A phenylalanine flanked by two glutamates sits on one strand of bL21, a protein of the large subunit of the bacterial ribosome. That aromatic ring and its charged neighbors marked the site for a series of nanobody designs, along with two nearby loops, one carrying a pair of glycines and the other two leucines, an asparagine and a proline.

The target sequence: MYAVIKTGGKQYVVEPGQVLKVEKLNLPEGSSVEFEALMVRDDNGVKVGEEAKGVKVKATVVRHGKGKKIIVFKYKAKKHYQRKYGHRQHFTELQINEIVS

The starting nanobody (VHH): EVQLVESGGGLVQPGGSLRLSCAASGRTFSINYEAWYRQAPGKGRELVAGINREGIRVYADSVKGRFTISRDNAKNTLYLQMNSLRPEDTAVYYCAAITRPDADFQSLLKGDPDYWGQGTLVTVSS

Folding the sequences together gives this model.
Amino acid sequence: MYAVIKTGGKQYVVEPGQVLKVEKLNLPEGSSVEFEALMVRDDNGVKVGEEAKGVKVKATVVRHGKGKKIIVFKYKAKKHYQRKYGHRQHFTELQINEIVS
Amino acid sequence: EVQLVESGGGLVQPGGSLRLSCAASGRTFSINYEAWYRQAPGKGRELVAGINREGIRVYADSVKGRFTISRDNAKNTLYLQMNSLRPEDTAVYYCAAITRPDADFQSLLKGDPDYWGQGTLVTVSS
């Protein structure tokens, strides 16, 4: 059984028991959070849109951190510039507890 | 300017249920965060539940598993479904909203919404 959730403008495939890194949610460690499911799949099939309405994903905030350093290239075709930046993404680690209808 | 009007409070027995409603009206603004707060007699105001534009919900530990926050975007209405009510849930319940675009869940935790309703009383007693 799995669901798709949206947080921080990104979508994630999740299942119970999973530990997942998402865009930082500014909440204390141990906080209970709940997501709307965009899609749910189980042994009986797939639910999307209105069929998935009311299905929730319960999670707990485990910790926050910074991800690996990312090199960002900017390329301007007209001038052939390349610009290189170091950047670290702030994340929140979630424990996915359950998917509830 | 956003106006918030709560309804649905009342007297209920322990173990009972109530559903609070908060109708939002006013100028067309993007509401980024909405929440229910409560203030028990002799106590400070506390966050009960919050929801952001993506539908991410947070709950106070004292109510998780019993209360559910939800929103009907078509009716521009926020709800709080309260189940398994206890005497300690007795309080004035307030609806709140944040319209500023740089807010986050910490803004709710700090009790710093942009708009407040007038409150609705919930009494849980035998």
């Amino acid at each position: 059984m799995y669901a798709v959730i949206k947080t921080g403008g990104k979508q994630y495939v999740v299942e119970p028991g999973q530990v997942l890194k998402v865009e930082k949610l500014n909440l204390p460690e141990g906080s209970s959070v709940e997501f709307e499911a965009l899609m749910v799949r189980d042994d009986n099939g797939v639910k999307v849109g209105e069929e998935a309405k009311g299905v929730k994903v319960k999670a707990t905030v485990v910790r926050h951190g910074k991800g690996k350093k990312i090199i960002v290239f900017k390329y301007k075709a007209k001038k052939h510039y390349q610009r290189k930046y170091g950047h670290r993404q702030h994340f929140t680690e979630l424990q996915i507890n359950e998917i509830v209808s | 300017e956003v106006q918030l009007v709560e309804s649905g409070g009342g007297l209920v027995q322990p173990g009972g249920s109530l559903r609070l409603s908060c109708a939002a009206s006013g100028r067309t603004f993007s509401i980024n965060y909405e929440a229910w707060y409560r203030q028990a007699p002799g106590k400070g105001r506390e966050l009960v539940a919050g929801i952001n534009r993506e539908g991410i919900r947070v709950y106070a530990d004292s109510v998780k598993g019993r209360f559910t926050i939800s929103r009907d975007n078509a009716k521009n209405t926020l709800y709080l479904q309260m189940n398994s009510l206890r005497p300690e849930d007795t309080a004035v319940y307030y609806c709140a909203a944040i319209t500023r675009p740089d807010a986050d869940f910490q803004s709710l935790l700090k009790g710093d919404p942009d708009y407040w309703g007038q409150g609705t009383l919930v009494t849980v007693s035998s």

Every verdict on binding here rests on scoring the interfaces of predicted structures, so neither structures nor outcomes were measured. Residues are numbered sequentially along each chain, without an antibody numbering scheme.

The starting nanobody gripped mainly with two loops. In CDR2, Glu54 hydrogen-bonded to the target's glycine pair, Ile56 lay against target Phe35, and Arg57 engaged both flanking glutamates. In CDR3, Asp104, Phe105, Gln106 and Leu109 covered the target loop from Asn26 to Pro28. Framework Lys64 added a hydrogen bond to target Ser32. Each mutant was made from the best design so far, the incumbent, and compared with it.

The first mutant combined Gly55Lys, Arg57Asn, Asp104Ser and Gln106Asn, and it scored far below the starting design. Arg57 had formed a salt bridge with target Glu36, while Asp104 and Gln106 had both hydrogen-bonded to target Asn26. The mutant could not be placed reliably on the target, so its contacts were unknown. Disturbing polar contacts in both loops at once may have been too much.

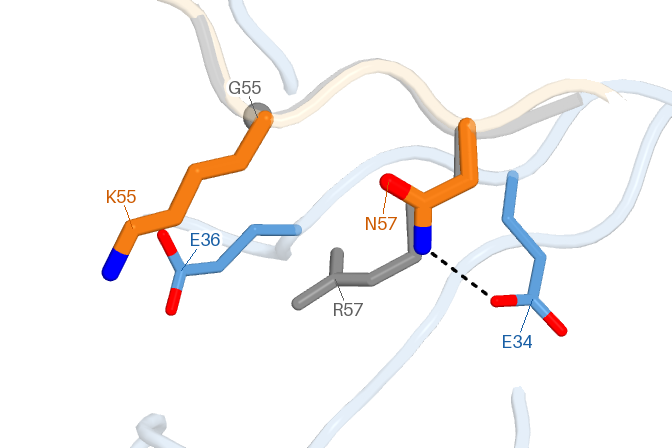
Arg57Asn and Gly55Lys beside target Glu34 and Glu36, with old side chains in gray, new ones in orange and target residues in blue. Here and below, any dashes link polar atoms that lie close in one sampled model; the text counts only contacts that most of the models share.

Gln106Leu, Leu108Ile, Leu109Phe and Pro113Phe, all in CDR3, together scored far below the incumbent. Gln106 had rested against target Asn26 and Leu109 against target Pro28, whereas the other two positions had no lasting contact. No dependable binding mode emerged. The new hydrophobic side chains may have fitted poorly, or losing a proline may have changed the loop's shape.

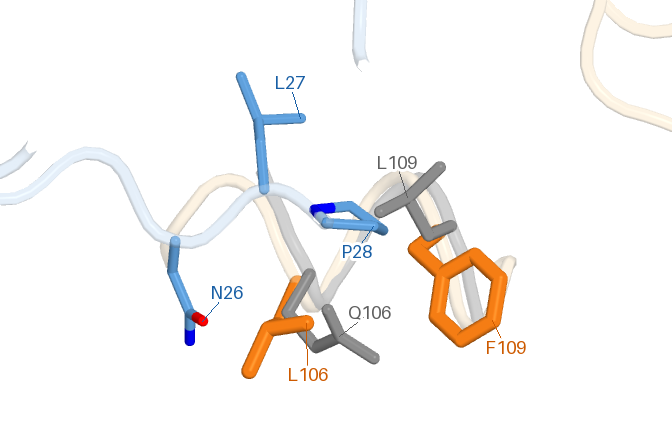
Leu109Phe and Gln106Leu near target Asn26, Leu27 and Pro28, with the mutant laid onto the incumbent's pose.

A mutant carrying Asn52Ser and Ile56Thr in CDR2 with Phe105Trp and Pro113Ala in CDR3 also landed far below the incumbent. Ile56 had touched target Thr7 and Phe35, and Phe105 had leaned on target Leu27. Asn52 and Pro113 had no regular partner across the interface, though such residues can support a loop from within. With four mutations and an uncertain complex, none could be singled out.

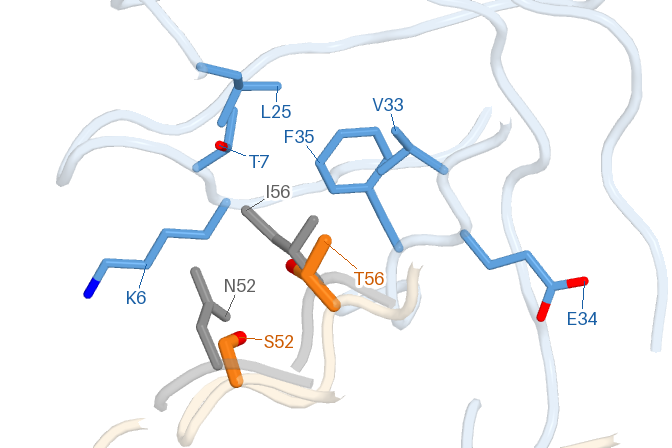
Ile56Thr and Asn52Ser, shown with target residues including Thr7, Glu34 and Phe35.

Ile56Thr alone scored about level with the incumbent and was not kept. Threonine branches at the same carbon as isoleucine but is smaller and more polar. It held the contact with target Phe35 and gave up the one with Thr7, which suggested that the latter mattered little. By itself, this mutation did not explain the previous mutant's fall.

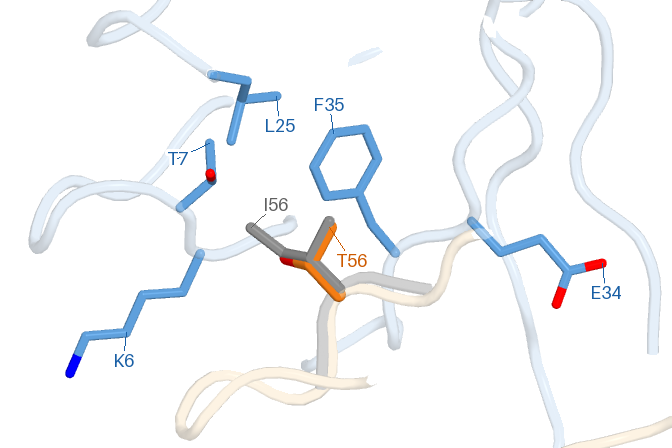
Ile56Thr among target Lys6, Thr7, Leu25, Glu34 and Phe35.

Next came Glu54Leu, Ile56Arg, Tyr59Lys and Gln106Asn, a set that scored far below the incumbent. Glu54 had hydrogen-bonded to the backbone of target Gly8 and Gly9, which a leucine side chain cannot do. Long, positively charged residues also replaced Ile56, next to target Phe35, and Tyr59, which had lain against target Glu34. Any of these could have hurt, but the prediction gave no trustworthy arrangement to inspect.

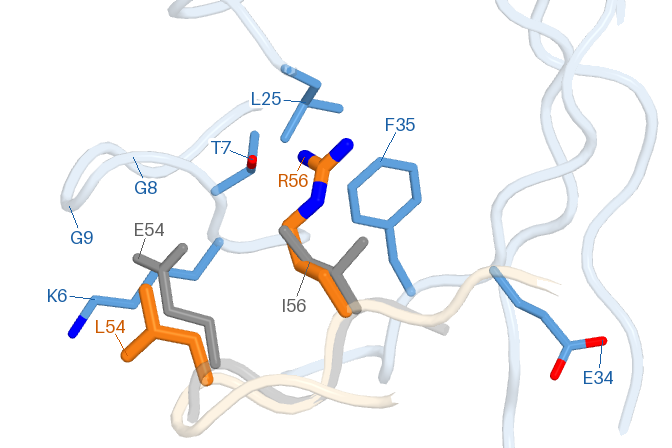
Glu54Leu and Ile56Arg overlaid on the incumbent's pose, near target Thr7, Gly8, Gly9 and Phe35.

With Glu54Leu, Tyr59Asn, Gln106His and Leu109Asp, the score again fell far below the incumbent's. The carboxylate facing the target's glycines was gone, and a charged aspartate replaced the leucine that had covered target Pro28. Both changes looked like chemical mismatches, although the mutant's position was too uncertain to confirm either.

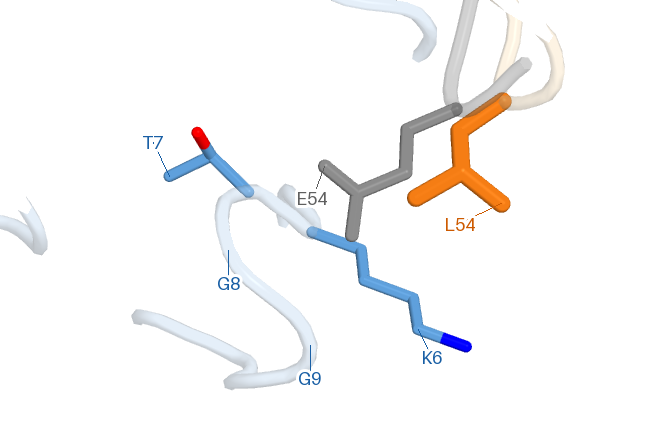
Glu54Leu superimposed on the incumbent's pose, beside target Lys6, Thr7, Gly8 and Gly9.

Glu54Gln, Arg57His, Gln106Ser and Leu109Asp made up another mutant that scored far below the incumbent. Histidine is shorter than arginine and mostly neutral, making it an unlikely substitute in the salt bridge to target Glu36. Position 54 lost its charge, and position 109 lost its hydrophobic match to target Pro28. The model settled on no convincing complex, leaving the share of each mutation unresolved.

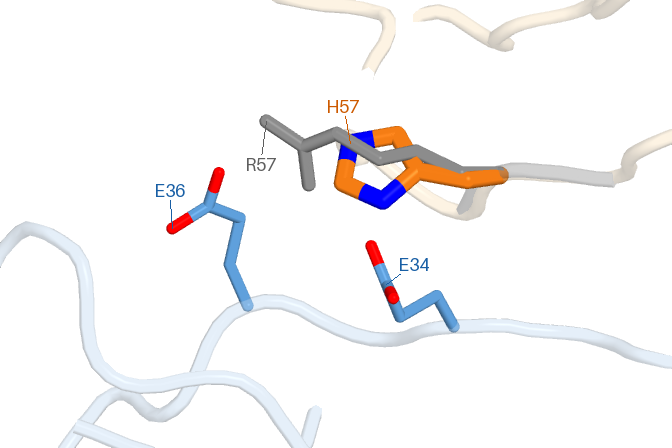
Arg57His next to target Glu34 and Glu36, with the mutant placed in the incumbent's pose.

Phe105Trp on its own scored far above the incumbent and replaced it. Phenylalanine at this CDR3 position had reached only target Leu27, while tryptophan lay against both Leu25 and Leu27. The broader ring probably buried more of this hydrophobic patch, enough to outweigh the loss of a backbone hydrogen bond between binder Gln106 and target Asn26. The same mutation had been part of the third mutant, which showed how a combination can conceal a favorable change.

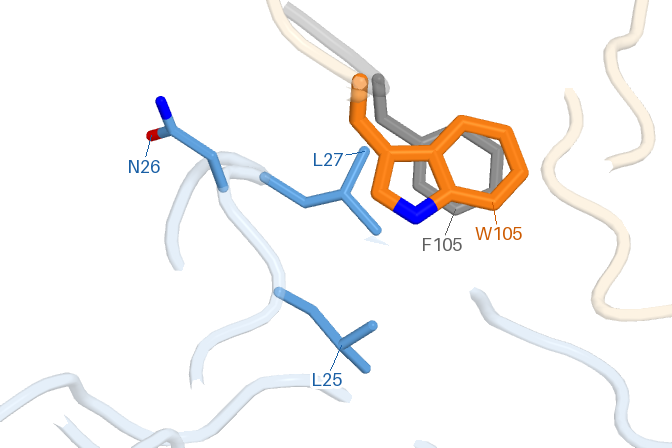
Phe105Trp beside target Leu25, Asn26 and Leu27.

Adding Gly55Ser in CDR2 lifted the score above that of the new incumbent, and this mutation was carried forward too. Glycine had only grazed target Glu34 and Glu36. Serine pressed against Glu36 and hydrogen-bonded to it, a natural pairing for a small hydroxyl and a carboxylate. Binder Arg57 meanwhile lost its packing and salt bridge with that glutamate, so the bridge appeared to be replaceable.

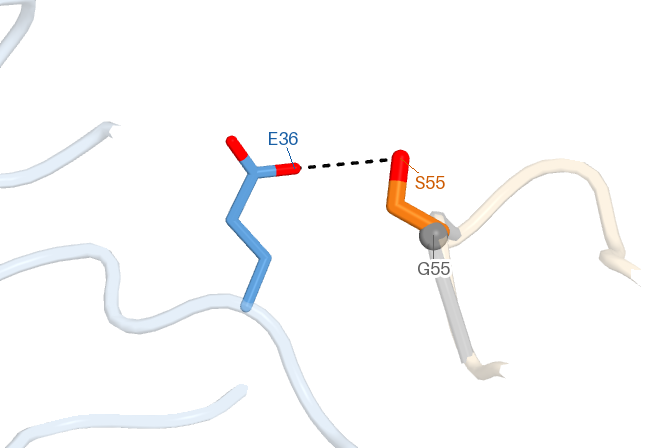
Gly55Ser next to target Glu36.

Ile56Thr, tried again with Trp105 and Ser55 in place, scored about even with the incumbent, which stayed. As before, the contact with target Phe35 survived and the one with Thr7 disappeared. The position seemed to tolerate a slightly smaller side chain in either background.

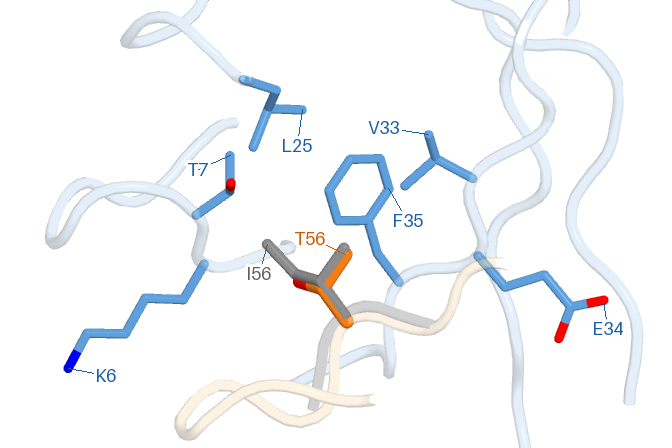
Ile56Thr with target Thr7, Val33, Phe35 and their neighbors.

The combination of Arg57Asp, Val58Tyr, Tyr59Trp and Asp104Gly scored far below the incumbent. Asp57 kept the backbone hydrogen bond to target Glu34 but brought a negative charge close to that glutamate. Gly104 lost the aspartate's hold on target Asn26, and binder Ser55 let go of target Glu36. The aromatic residues did find partners: Tyr58 reached target Ser31 as well as Leu27, and Trp59 settled on target Val33 and Glu34, where tyrosine had by then made only glancing contact. The added packing apparently could not offset the repulsion and the missing hydrogen bonds.

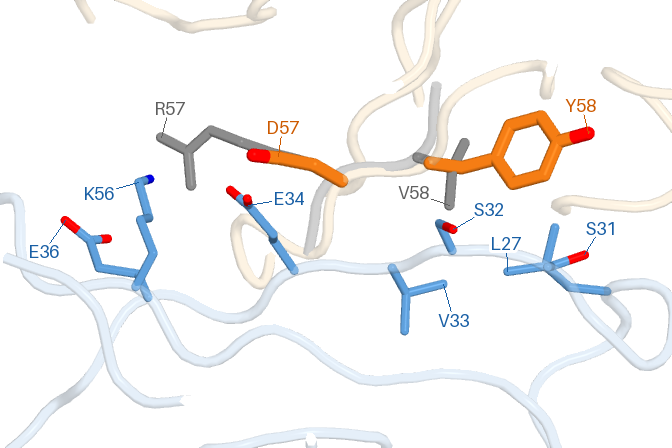
Arg57Asp and Val58Tyr, with target residues including Leu27, Ser31, Glu34 and Glu36.

Gln106Gly scored on a par with the incumbent and was not adopted. The glutamine's packing against target Asn26 gave way to a backbone-to-backbone hydrogen bond with the same residue, the bond that had vanished when Trp105 arrived. Glycine's flexibility may have let the loop recover it, in a roughly equal trade.

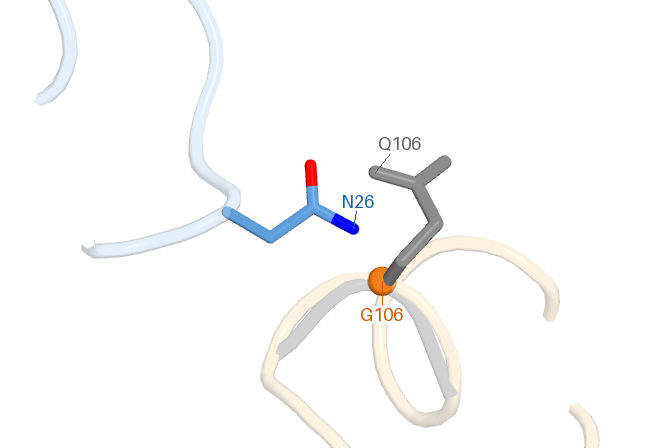
Gln106Gly beside target Asn26.

Ile56Phe sent the score far below the incumbent's. Isoleucine had fitted against target Thr7 and Phe35, but with phenylalanine the nanobody had no reliable placement. Since the smaller threonine had been tolerated, the likeliest reading was a tight space with no room for an aromatic ring. Extra bulk had paid off at position 105, but that lesson did not transfer here.

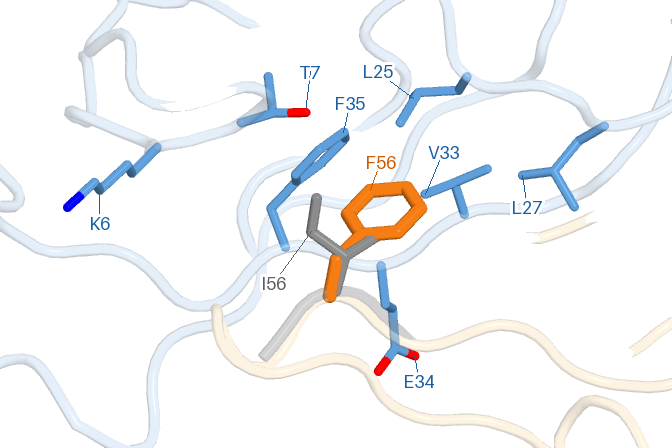
Ile56Phe laid onto the incumbent's pose, among target residues including Thr7, Leu25, Val33 and Phe35.

The Ser55Glu mutant scored below the incumbent. It exchanged serine's hydrogen bond and packing with target Glu36 for a negative charge close to that same carboxylate. Binder Arg57 regained its salt bridge to Glu36, but this evidently did not make up for the lost contact and the probable repulsion.

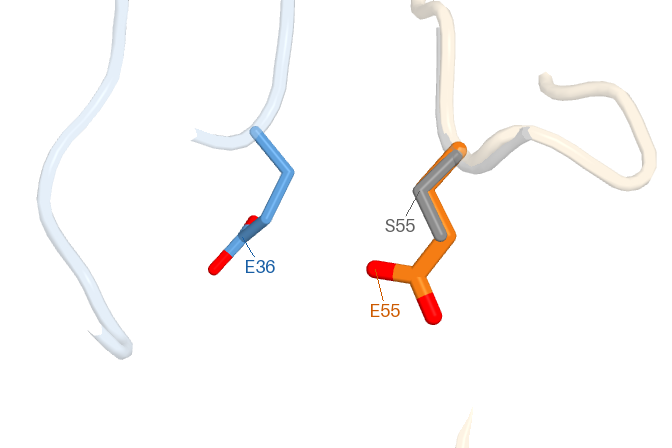
Ser55Glu next to target Glu36.

Phe29Ser, Ile56Thr, Gln106Gly and Ser107Asn together scored above the incumbent, and all four were carried forward. Thr56 again touched target Phe35 without Thr7, and Gly106 again swapped packing for a backbone hydrogen bond to target Asn26. Position 29 in CDR1 and position 107 in CDR3 made no persistent contact before or after. Because the two interface mutations had each been neutral alone, the contacts did not explain the gain.

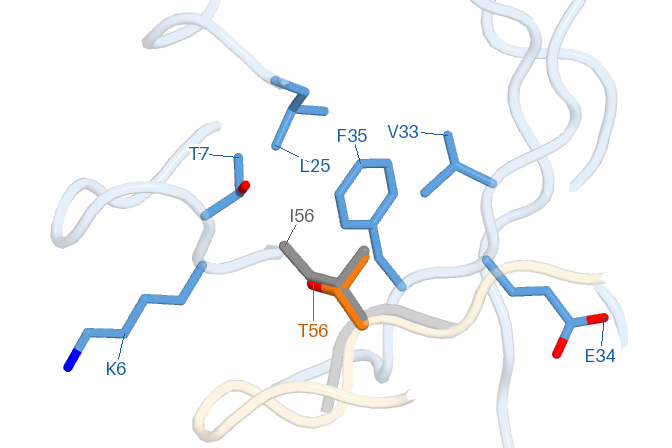
Ile56Thr surrounded by target Lys6, Thr7, Leu25, Val33, Glu34 and Phe35.

Glu54Asp, made on this new incumbent, scored below it. Glutamate had lain along target Lys6 and Thr7 while hydrogen-bonding to the backbone of Gly8 and Gly9. Aspartate retained only the Lys6 contact. It carries the same charge on a chain one carbon shorter, so the problem was probably reach.

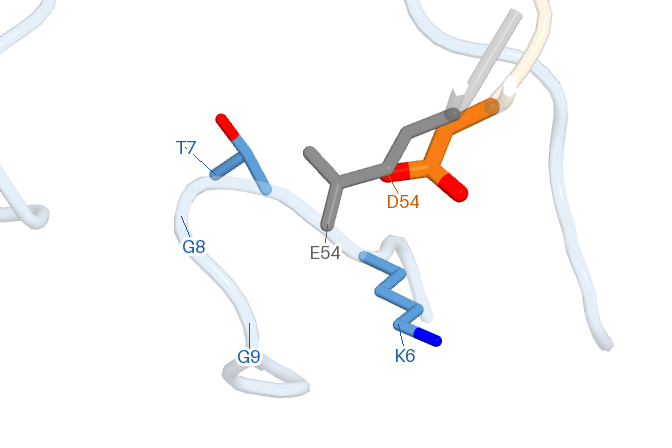
Glu54Asp beside target Lys6, Thr7, Gly8 and Gly9.

Glu54Leu as a single mutation scored far below the incumbent. Leucine likewise touched only target Lys6, with no polar group to offer the glycine backbone. Over in CDR3, Trp105 also lost its contact with target Leu25, hinting that Glu54 helped to seat the whole nanobody. This mutation may therefore have contributed to the fall of the two earlier combinations that contained it.

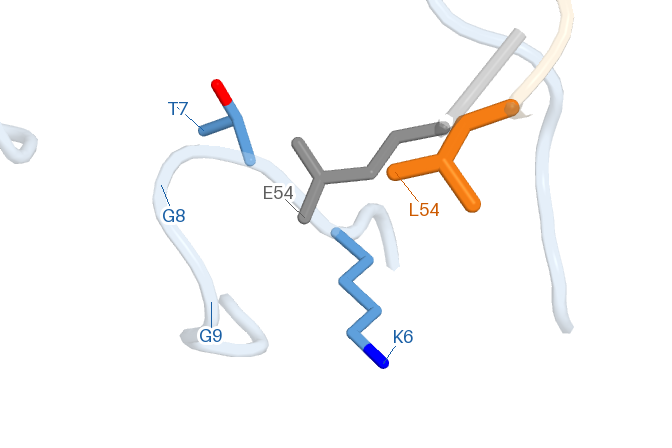
Glu54Leu with the target stretch from Lys6 to Gly9.

The best design overall carried Phe29Ser, Gly55Ser, Ile56Thr, Phe105Trp, Gln106Gly and Ser107Asn. It scored far above the starting nanobody, and its interface was predicted with confidence.

Its sequence: EVQLVESGGGLVQPGGSLRLSCAASGRTSSINYEAWYRQAPGKGRELVAGINRESTRVYADSVKGRFTISRDNAKNTLYLQMNSLRPEDTAVYYCAAITRPDADWGNLLKGDPDYWGQGTLVTVSS

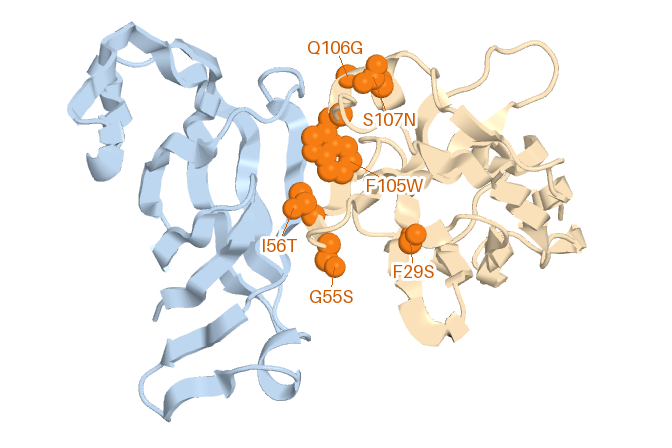
The whole final complex, with the target in pale blue, the binder in pale orange and the side chains that differ from the start as orange spheres.

For this face of bL21, the predictions favored a binder anchored at two points. One was glutamate at position 54, long and polar enough to bond to the backbone of target Gly8 and Gly9. The other was tryptophan at 105, broad enough to span target Leu25 and Leu27. They also favored serine at 55 against target Glu36, although its hydrogen bond was absent from the final model, and a compact branched residue at 56, either isoleucine or threonine, against target Phe35.

Around these, binder Arg57 and Gly106 made backbone hydrogen bonds to target Glu34 and Asn26, respectively. Asp104 and Lys64 supplied polar partners for target Asn26 and Ser32, while Val58 and Leu109 gave hydrophobic cover to target Leu27 and Pro28. Of these supporting positions only 106 was varied alone, so the case for the others rested mainly on their modelled contacts.

The predictions disfavored a shorter or nonpolar side chain at binder position 54, an aromatic ring at 56, and a negative charge facing the target's glutamates at 55 and possibly at 57.